# Mutating a minibinder against muconolactone delta-isomerase

How does a protein grip a surface where nonpolar side chains sit among arginines and carboxylates? Covering nonpolar atoms is generally favorable, but taking water away from a charge carries a price. This is the problem a 94-residue minibinder faces at a largely helical site on muconolactone delta-isomerase from Actinoplanes.

Target sequence: MYFHVTAALADPASMRTVDAAGPSWRELQDERVIINAWRRADGQAFYLIVEAGDDGEAQRSMSRLPWVLDGRVTLSMVAVDPI

Starting binder: SSVVDKIIKIVAPVDNELKRYNLAVILVKIAEKNGVKVSDDDIKYMFKELGLDADVKEFMKIVEDYDVDNLDRMSPIFREKARQLYKYLGVKPN

Modelled complex:
């Protein structure tokens, strides 16, 4: 299944940075878990396309990212189909 | 172990399954950095008690890769709960 994932800064006022780098991000891309990704132009969120068996698996896969794990972002996701 | 039971008590009140999973990763990392051995059976027991449908190997890989050296970047709720475990262990953060 594919999921559209929004990873938004939990506290935009903190201005804490998150990035699409590091070994966990690369592993998720190499494993084809992160299919595609966009940084929102205001820098406050990522939009991702994620492949997983269900939404629980998608969420736990995202927890491999340190800034998801430690609560710097809020995740929301919805199942999507390719067109 | 008694440390795993303490972790369960700290995590259980969190009302979101993903937040319980993430907090459990953080607390197991803190325990292992401070000399507490957490076995696969301990993790399975913890998953059962916390209502987590998860894989032990995946969980432990996240624990291994995570660096818990800066509580200030955590959410305020996670930071407070991490401090509870440090207090129980009798050690200071960092």
């Amino acid at each position: 299944m594919y999921f559209h994932v929004t990873a938004a800064l939990a506290d935009p006022a903190s201005m804490r940075t998150v990035d699409a780098a590091g070994p966990s991000w690369r592993e998720l891309q190499d494993e084809r878990v992160i299919i595609n990704a966009w940084r929102r132009a205001d820098g406050q969120a990522f939009y991702l396309i994620v492949e997983a068996g269900d939404d629980g698996e998608a969420q736990r896969s995202m927890s491999r990212l340190p800034w998801v794990l430690d609560g710097r972002v809020t995740l929301s996701m919805v199942a999507v189909d390719p067109i | 172990s008694s440390v795993v039971d303490k972790i369960i008590k700290i995590v259980a009140p969190v009302d979101n399954e993903l937040k319980r999973y993430n907090l459990a990763v953080i607390l197991v990392k803190i325990a292992e950095k401070n000399g507490v051995k957490v076995s696969d059976d301990d993790i399975k027991y913890m998953f059962k008690e916390l209502g987590l449908d998860a894989d032990v190997k995946e969980f432990m890989k996240i624990v291994e890769d995570y660096d818990v050296d800066n509580l200030d970047r955590m959410s305020p709720i996670f930071r407070e709960k991490a401090r509870q475990l440090y207090k129980y262990l009798g050690v200071k953060p960092n």

Every structure and binding effect described here is computed, not measured. Mutations are always in the binder, and each trial modifies the current lead, the best design so far.

At the start, binder helix 2 lies against target Q59, R60, S63, L69 and D70. Helix 4 meets target E27, R64 and L69, and the following loop reaches target R16, L69, D70 and R72.

## 1. D72S

Does D72S strengthen or weaken the predicted complex?

It does neither. The backbone hydrogen bond between binder loop residue D72 and target R16 disappears, and serine finds no lasting contact of its own. That bond therefore seems dispensable. The starting design remains the current lead.

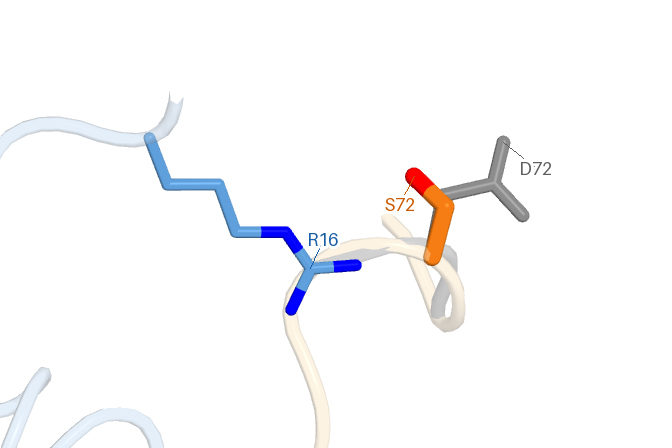
D72S beside target R16, with the old side chain gray, the new one orange and target residues blue. Here and below, any dashes link polar atoms that lie close in one sampled model; the text follows the consensus of the predictions, so the two can differ.

## 2. A54G/F78T

Does A54G/F78T cost anything in predicted binding?

No, it gains. In helix 5, F78 rests against target D70, whereas threonine only grazes it. Loop position 54 skims target R60 before and after, while neighboring binder D53 loses its backbone hydrogen bond to that arginine. Removing an aromatic ring from beside a carboxylate may leave the charge better hydrated, but neither mutation is tested alone. Both are carried forward.

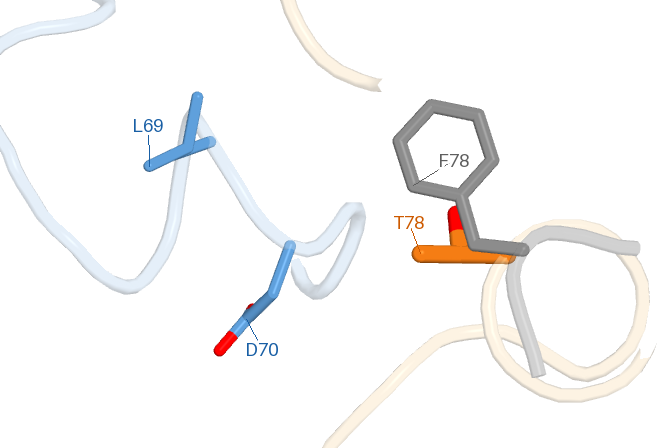
F78T with target L69 and D70.

## 3. S2A/V36I

Gain, loss or no change from S2A/V36I?

Essentially no change is predicted. Neither position 2 in helix 1 nor loop position 36 engages the target, before or after. Binder R73 picks up a contact with target R16, to no evident benefit, and the current lead stays.

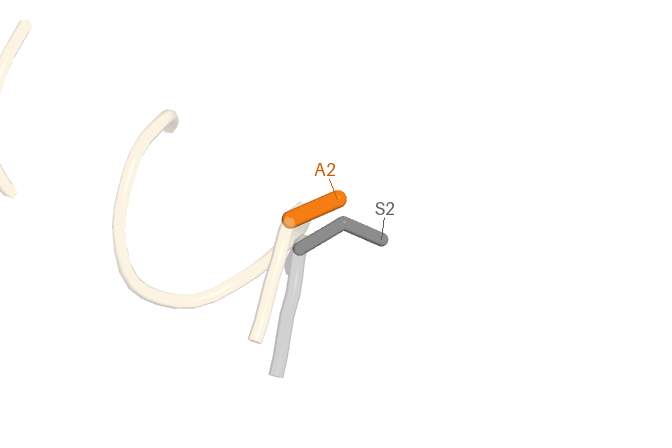
S2A, with no target residue near enough to draw.

## 4. N16S/E49K

What does N16S/E49K do to predicted affinity?

It leaves it about the same. Binder loop position 16 and position 49 in helix 3 make no sustained contact in either form, which probably explains why even a charge reversal passes unnoticed. Neither mutation is kept.

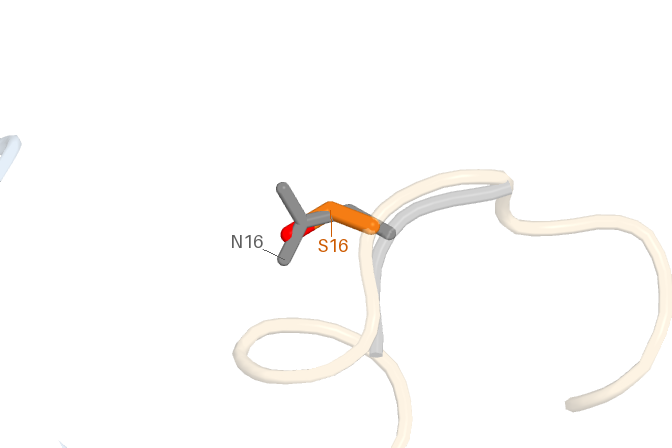
N16S, with no target residue in drawing range.

## 5. I26Y/S75T

Would I regret ordering I26Y/S75T?

Probably; predicted binding gets far worse. In the current lead, I26 in helix 2 sits against target L69 and D70, while loop residue S75 bonds backbone to backbone with target D70 and touches target G71. The mutant cannot be placed reliably, so its contacts are unknown. Tyrosine may be too bulky, or branched threonine may distort the loop. Both are dropped.

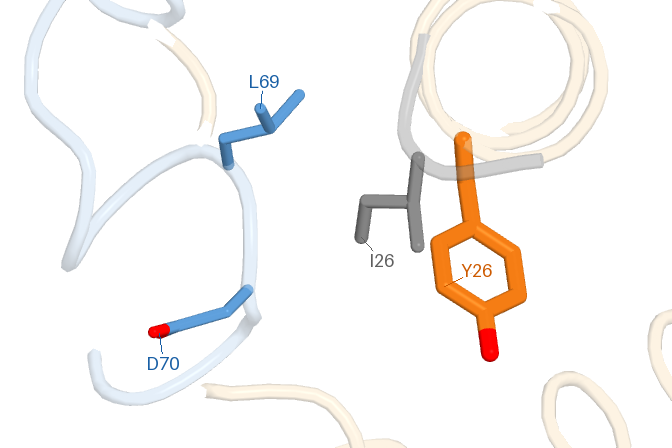
I26Y with target L69 and D70.

## 6. E32V/L85M

Does E32V/L85M strengthen or weaken the modelled complex?

It strengthens it. Position 32 in helix 2 and position 85 in helix 5 have no persistent target contact before or after, so the contacts do not explain the gain. The pair joins the current lead.

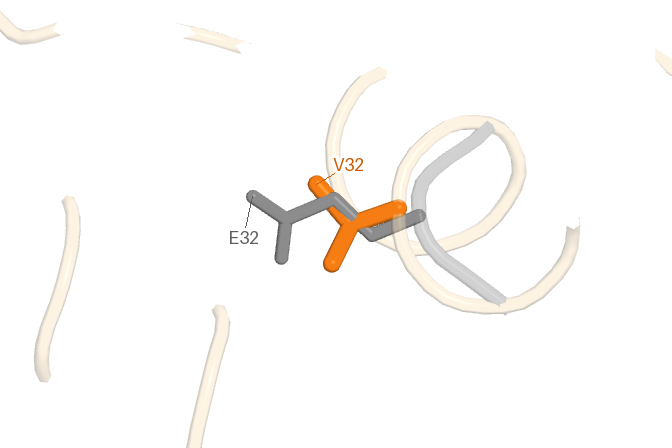
E32V, with no target residue close enough to show.

## 7. L18T/Y66W

Does L18T/Y66W cost any predicted binding?

Yes, a great deal. In helix 2, L18 leans on target Q59; threonine keeps that contact and adds a hydrogen bond. At binder loop position 66, tryptophan covers target P66 and L69 just as tyrosine does. These contacts offer no clear cause for the loss, but they show that an added hydrogen bond is no guarantee of improvement. The pair is discarded.

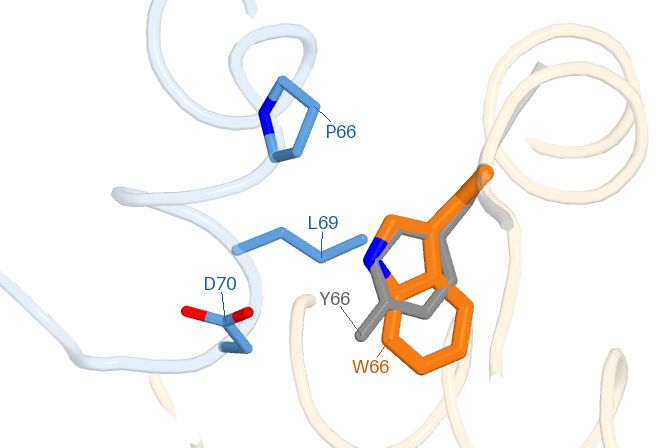
Y66W with target P66, L69 and D70.

## 8. I26A/R73Q

Gain, loss or no change from I26A/R73Q?

A large loss is predicted. Alanine removes most of the side chain that meets target L69 and D70. Glutamine replaces binder loop residue R73, which lies against target R72 despite their shared positive charge. Any relief of repulsion is apparently outweighed, though with no dependable structure for the mutant, the cause is uncertain. The current lead stands.

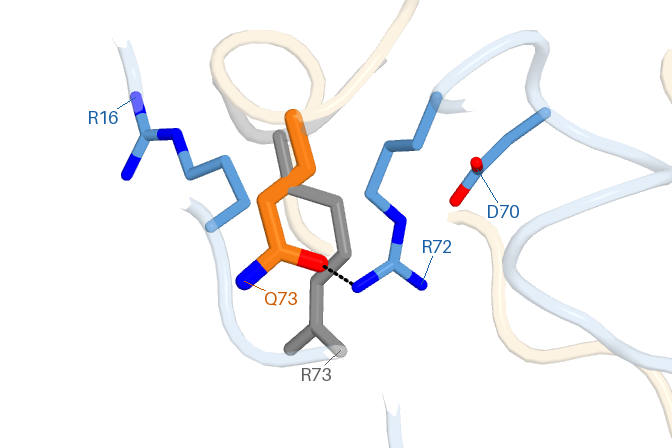
R73Q with target R16, D70 and R72.

## 9. I62Y/D65S

What does I62Y/D65S do to predicted affinity?

It lowers it sharply. In helix 4, I62 nestles against target R64 and L69, and D65 sits near the similarly negative target E27. Serine should ease that repulsion, so crowding by tyrosine is a plausible suspect. However, the mutations come together and the new binding geometry is unresolved. Neither is retained.

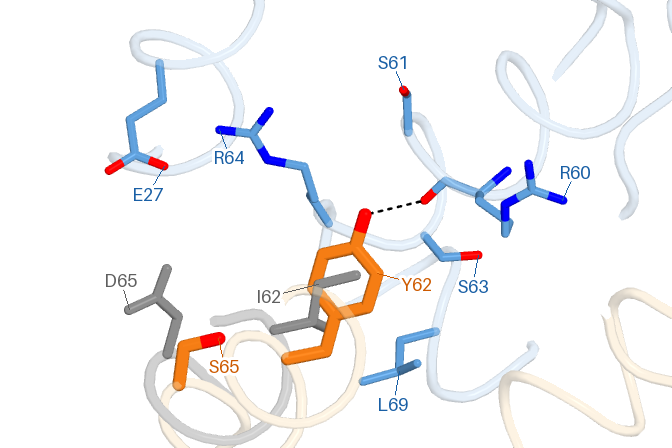
I62Y/D65S with nearby target residues including E27, R64 and L69.

## 10. I62M/R73K

Is I62M/R73K an order I would regret?

Probably; computed binding is much worse. Methionine keeps target R64 but trades target L69 for S63, while lysine preserves the like-charge contact with target R72. Elsewhere, binder Y21 loses target R60 and S63, and binder Y66 gains a hydrogen bond to target D70. Isoleucine's branched shape may help seat the binder on the target leucine, although lysine could share the blame. The current lead is unchanged.

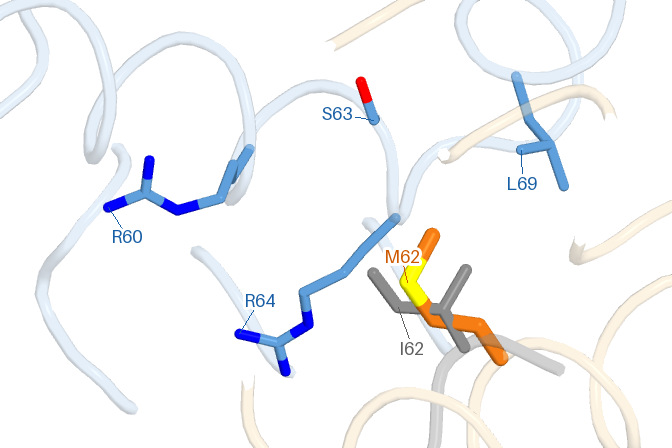
I62M with target R60, S63, R64 and L69.

## 11. I26V/M74F

Does I26V/M74F strengthen or weaken the predicted complex?

It weakens it greatly. Valine, just one carbon smaller than isoleucine, loses target D70 and only brushes target L69. At loop position 74, phenylalanine touches target D70 as methionine does, and binder Y66 again gains a hydrogen bond to that aspartate. Looser packing at position 26 is a reasonable explanation, but this trial cannot separate the mutations. Both are set aside.

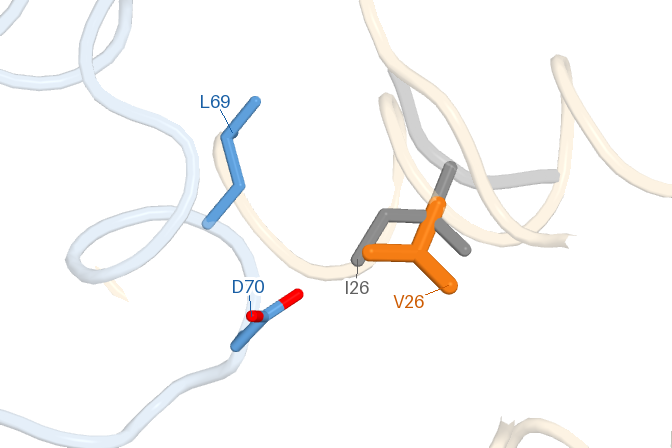
I26V with target L69 and D70.

## 12. V63A

Does V63A cost anything in modelled binding?

No, it improves it. Binder position 63, in helix 4, has no regular target contact as either residue, but binder Y66 gains the hydrogen bond to target D70. A smaller side chain may let the nearby loop settle differently. The same bond appears in trials 10 and 11, so it cannot ensure a gain by itself. V63A enters the current lead.

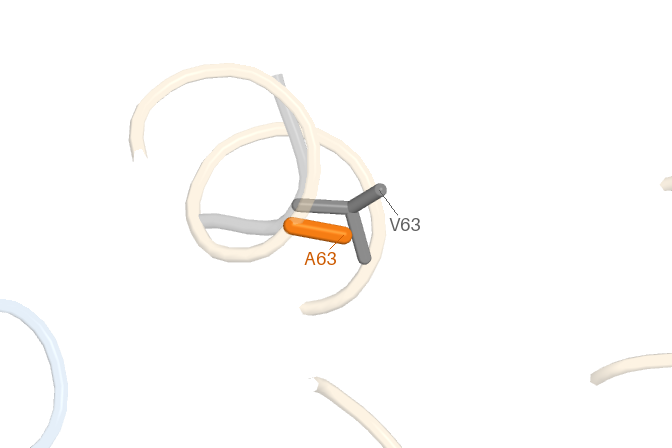
V63A, with no target residue near enough to appear.

## 13. R73F

Gain, loss or no change from R73F?

The prediction is a large loss. Phenylalanine removes the like-charge pairing with target R72 and makes a backbone hydrogen bond to it, but the packing between the two residues disappears. Arginines can stack while staying partly hydrated, and that contact may be worth more than the repulsion costs. Binder R73 stays.

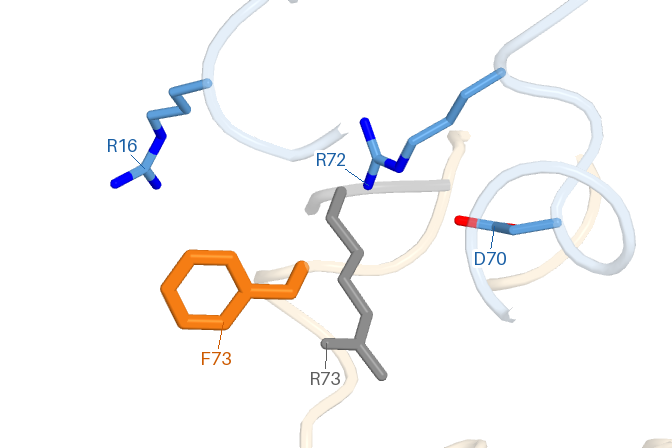
R73F with target R16, D70 and R72.

## 14. I26A

What does I26A alone do to expected affinity?

It lowers it steeply. Alanine no longer reaches target L69 or D70. The effect also spreads: binder Y66 loses target P66, and binder M74 loses target D70. Isoleucine thus appears to support the neighboring loop as well as fill its own space, and its removal could suffice to explain trial 8. The current lead keeps I26.

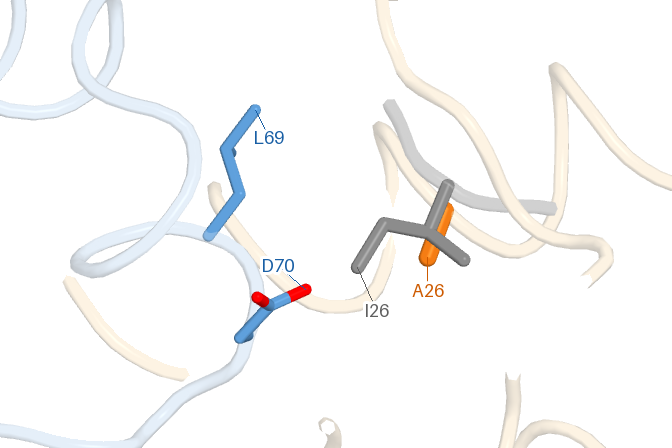
I26A with target L69 and D70.

## 15. M74F

Would I regret ordering M74F by itself?

Probably; predicted binding gets worse. Both side chains lie against target D70, so the contacts reveal little, though flexible methionine may fit beside the carboxylate better than a rigid ring. The loss is smaller than in trial 11, suggesting that I26V contributes there, although that trial uses an earlier lead. M74 is retained.

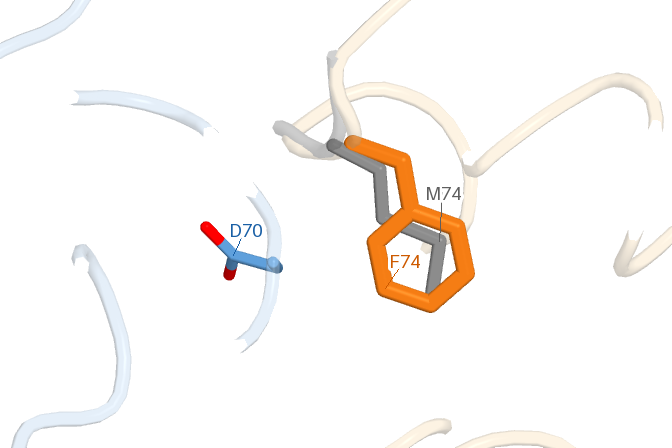
M74F with target D70.

## 16. Y21E

Does Y21E strengthen or weaken the computed complex?

It weakens it severely. Y21 in helix 2 lies against target R60, and glutamate, despite its complementary charge, forms no stable contact. Binder V25, I26 and I62 lose target L69, D70 and R64, respectively. Meanwhile, binder D65 touches target P23 and bonds to the backbone of target S24, and binder E64 approaches the negative target E27. The binder seems to shift without its aromatic support, and the mutation is rejected.

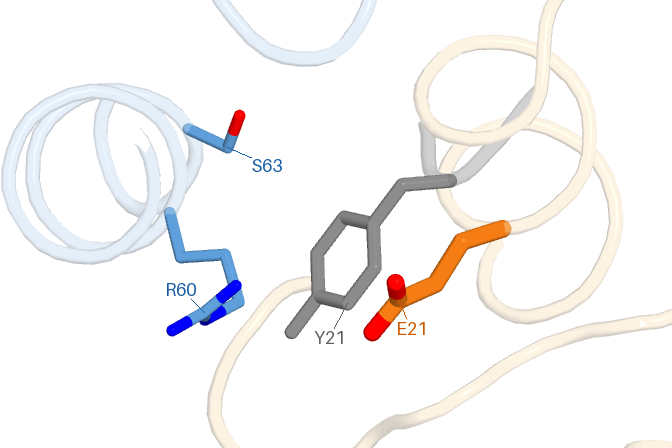
Y21E with target R60 and S63.

## 17. Y66F/M74K

Does Y66F/M74K cost any predicted binding?

Yes, binding is predicted to fall. Phenylalanine still covers target P66, L69 and D70 but lacks the hydroxyl that bonds to the aspartate. Lysine loses methionine's contact with target D70 and forms no salt bridge. Binder R73 also leaves target R72, and binder S75 loses its backbone bond to target D70. Either mutation could be loosening the loop, and neither is adopted.

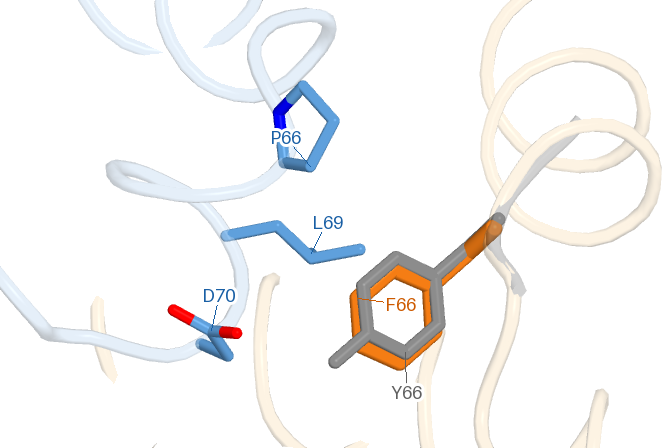
Y66F with target P66, L69 and D70.

## What this target wants from a binder

The best design is the lead from trial 12, carrying E32V/A54G/V63A/F78T/L85M. It is predicted to bind far better than the start, with a confidently modelled interface.

Final binder: SSVVDKIIKIVAPVDNELKRYNLAVILVKIAVKNGVKVSDDDIKYMFKELGLDGDVKEFMKIAEDYDVDNLDRMSPITREKARQMYKYLGVKPN

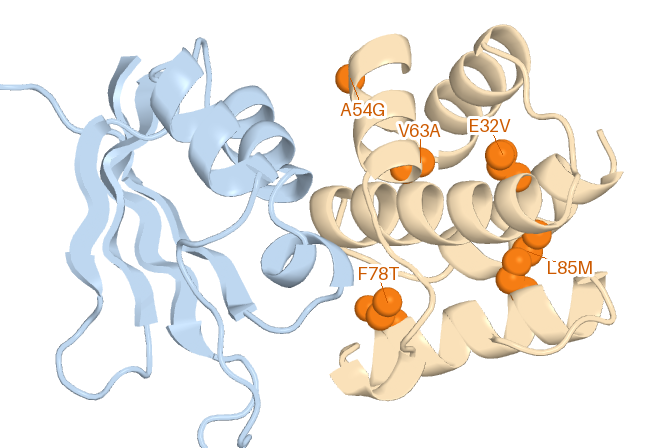
The final complex, with the target pale blue, the binder pale orange and side chains that differ from the start as orange spheres.

The predictions favor a close-fitting nonpolar collar around target L69, formed by binder V25, I26, I62 and Y66. The case for isoleucine is strongest at position 26; at position 62 it rests on paired mutations. They also favor binder tyrosine 21 against target R60, arginine 73 against target R72, and methionine 74 against target D70. That aspartate also hydrogen-bonds with binder Y66 and the backbone of binder S75. Binder N22 bonds to target S63 and binder K61 forms a salt bridge with target E27, though neither is tested.

The predictions discourage shrinking binder I26, putting phenylalanine at positions 73 or 74, and trading a packed side chain for an opposite charge that merely looks complementary. The predicted gains come from mutations at the interface's edge or away from it, with the collar around target L69 left intact.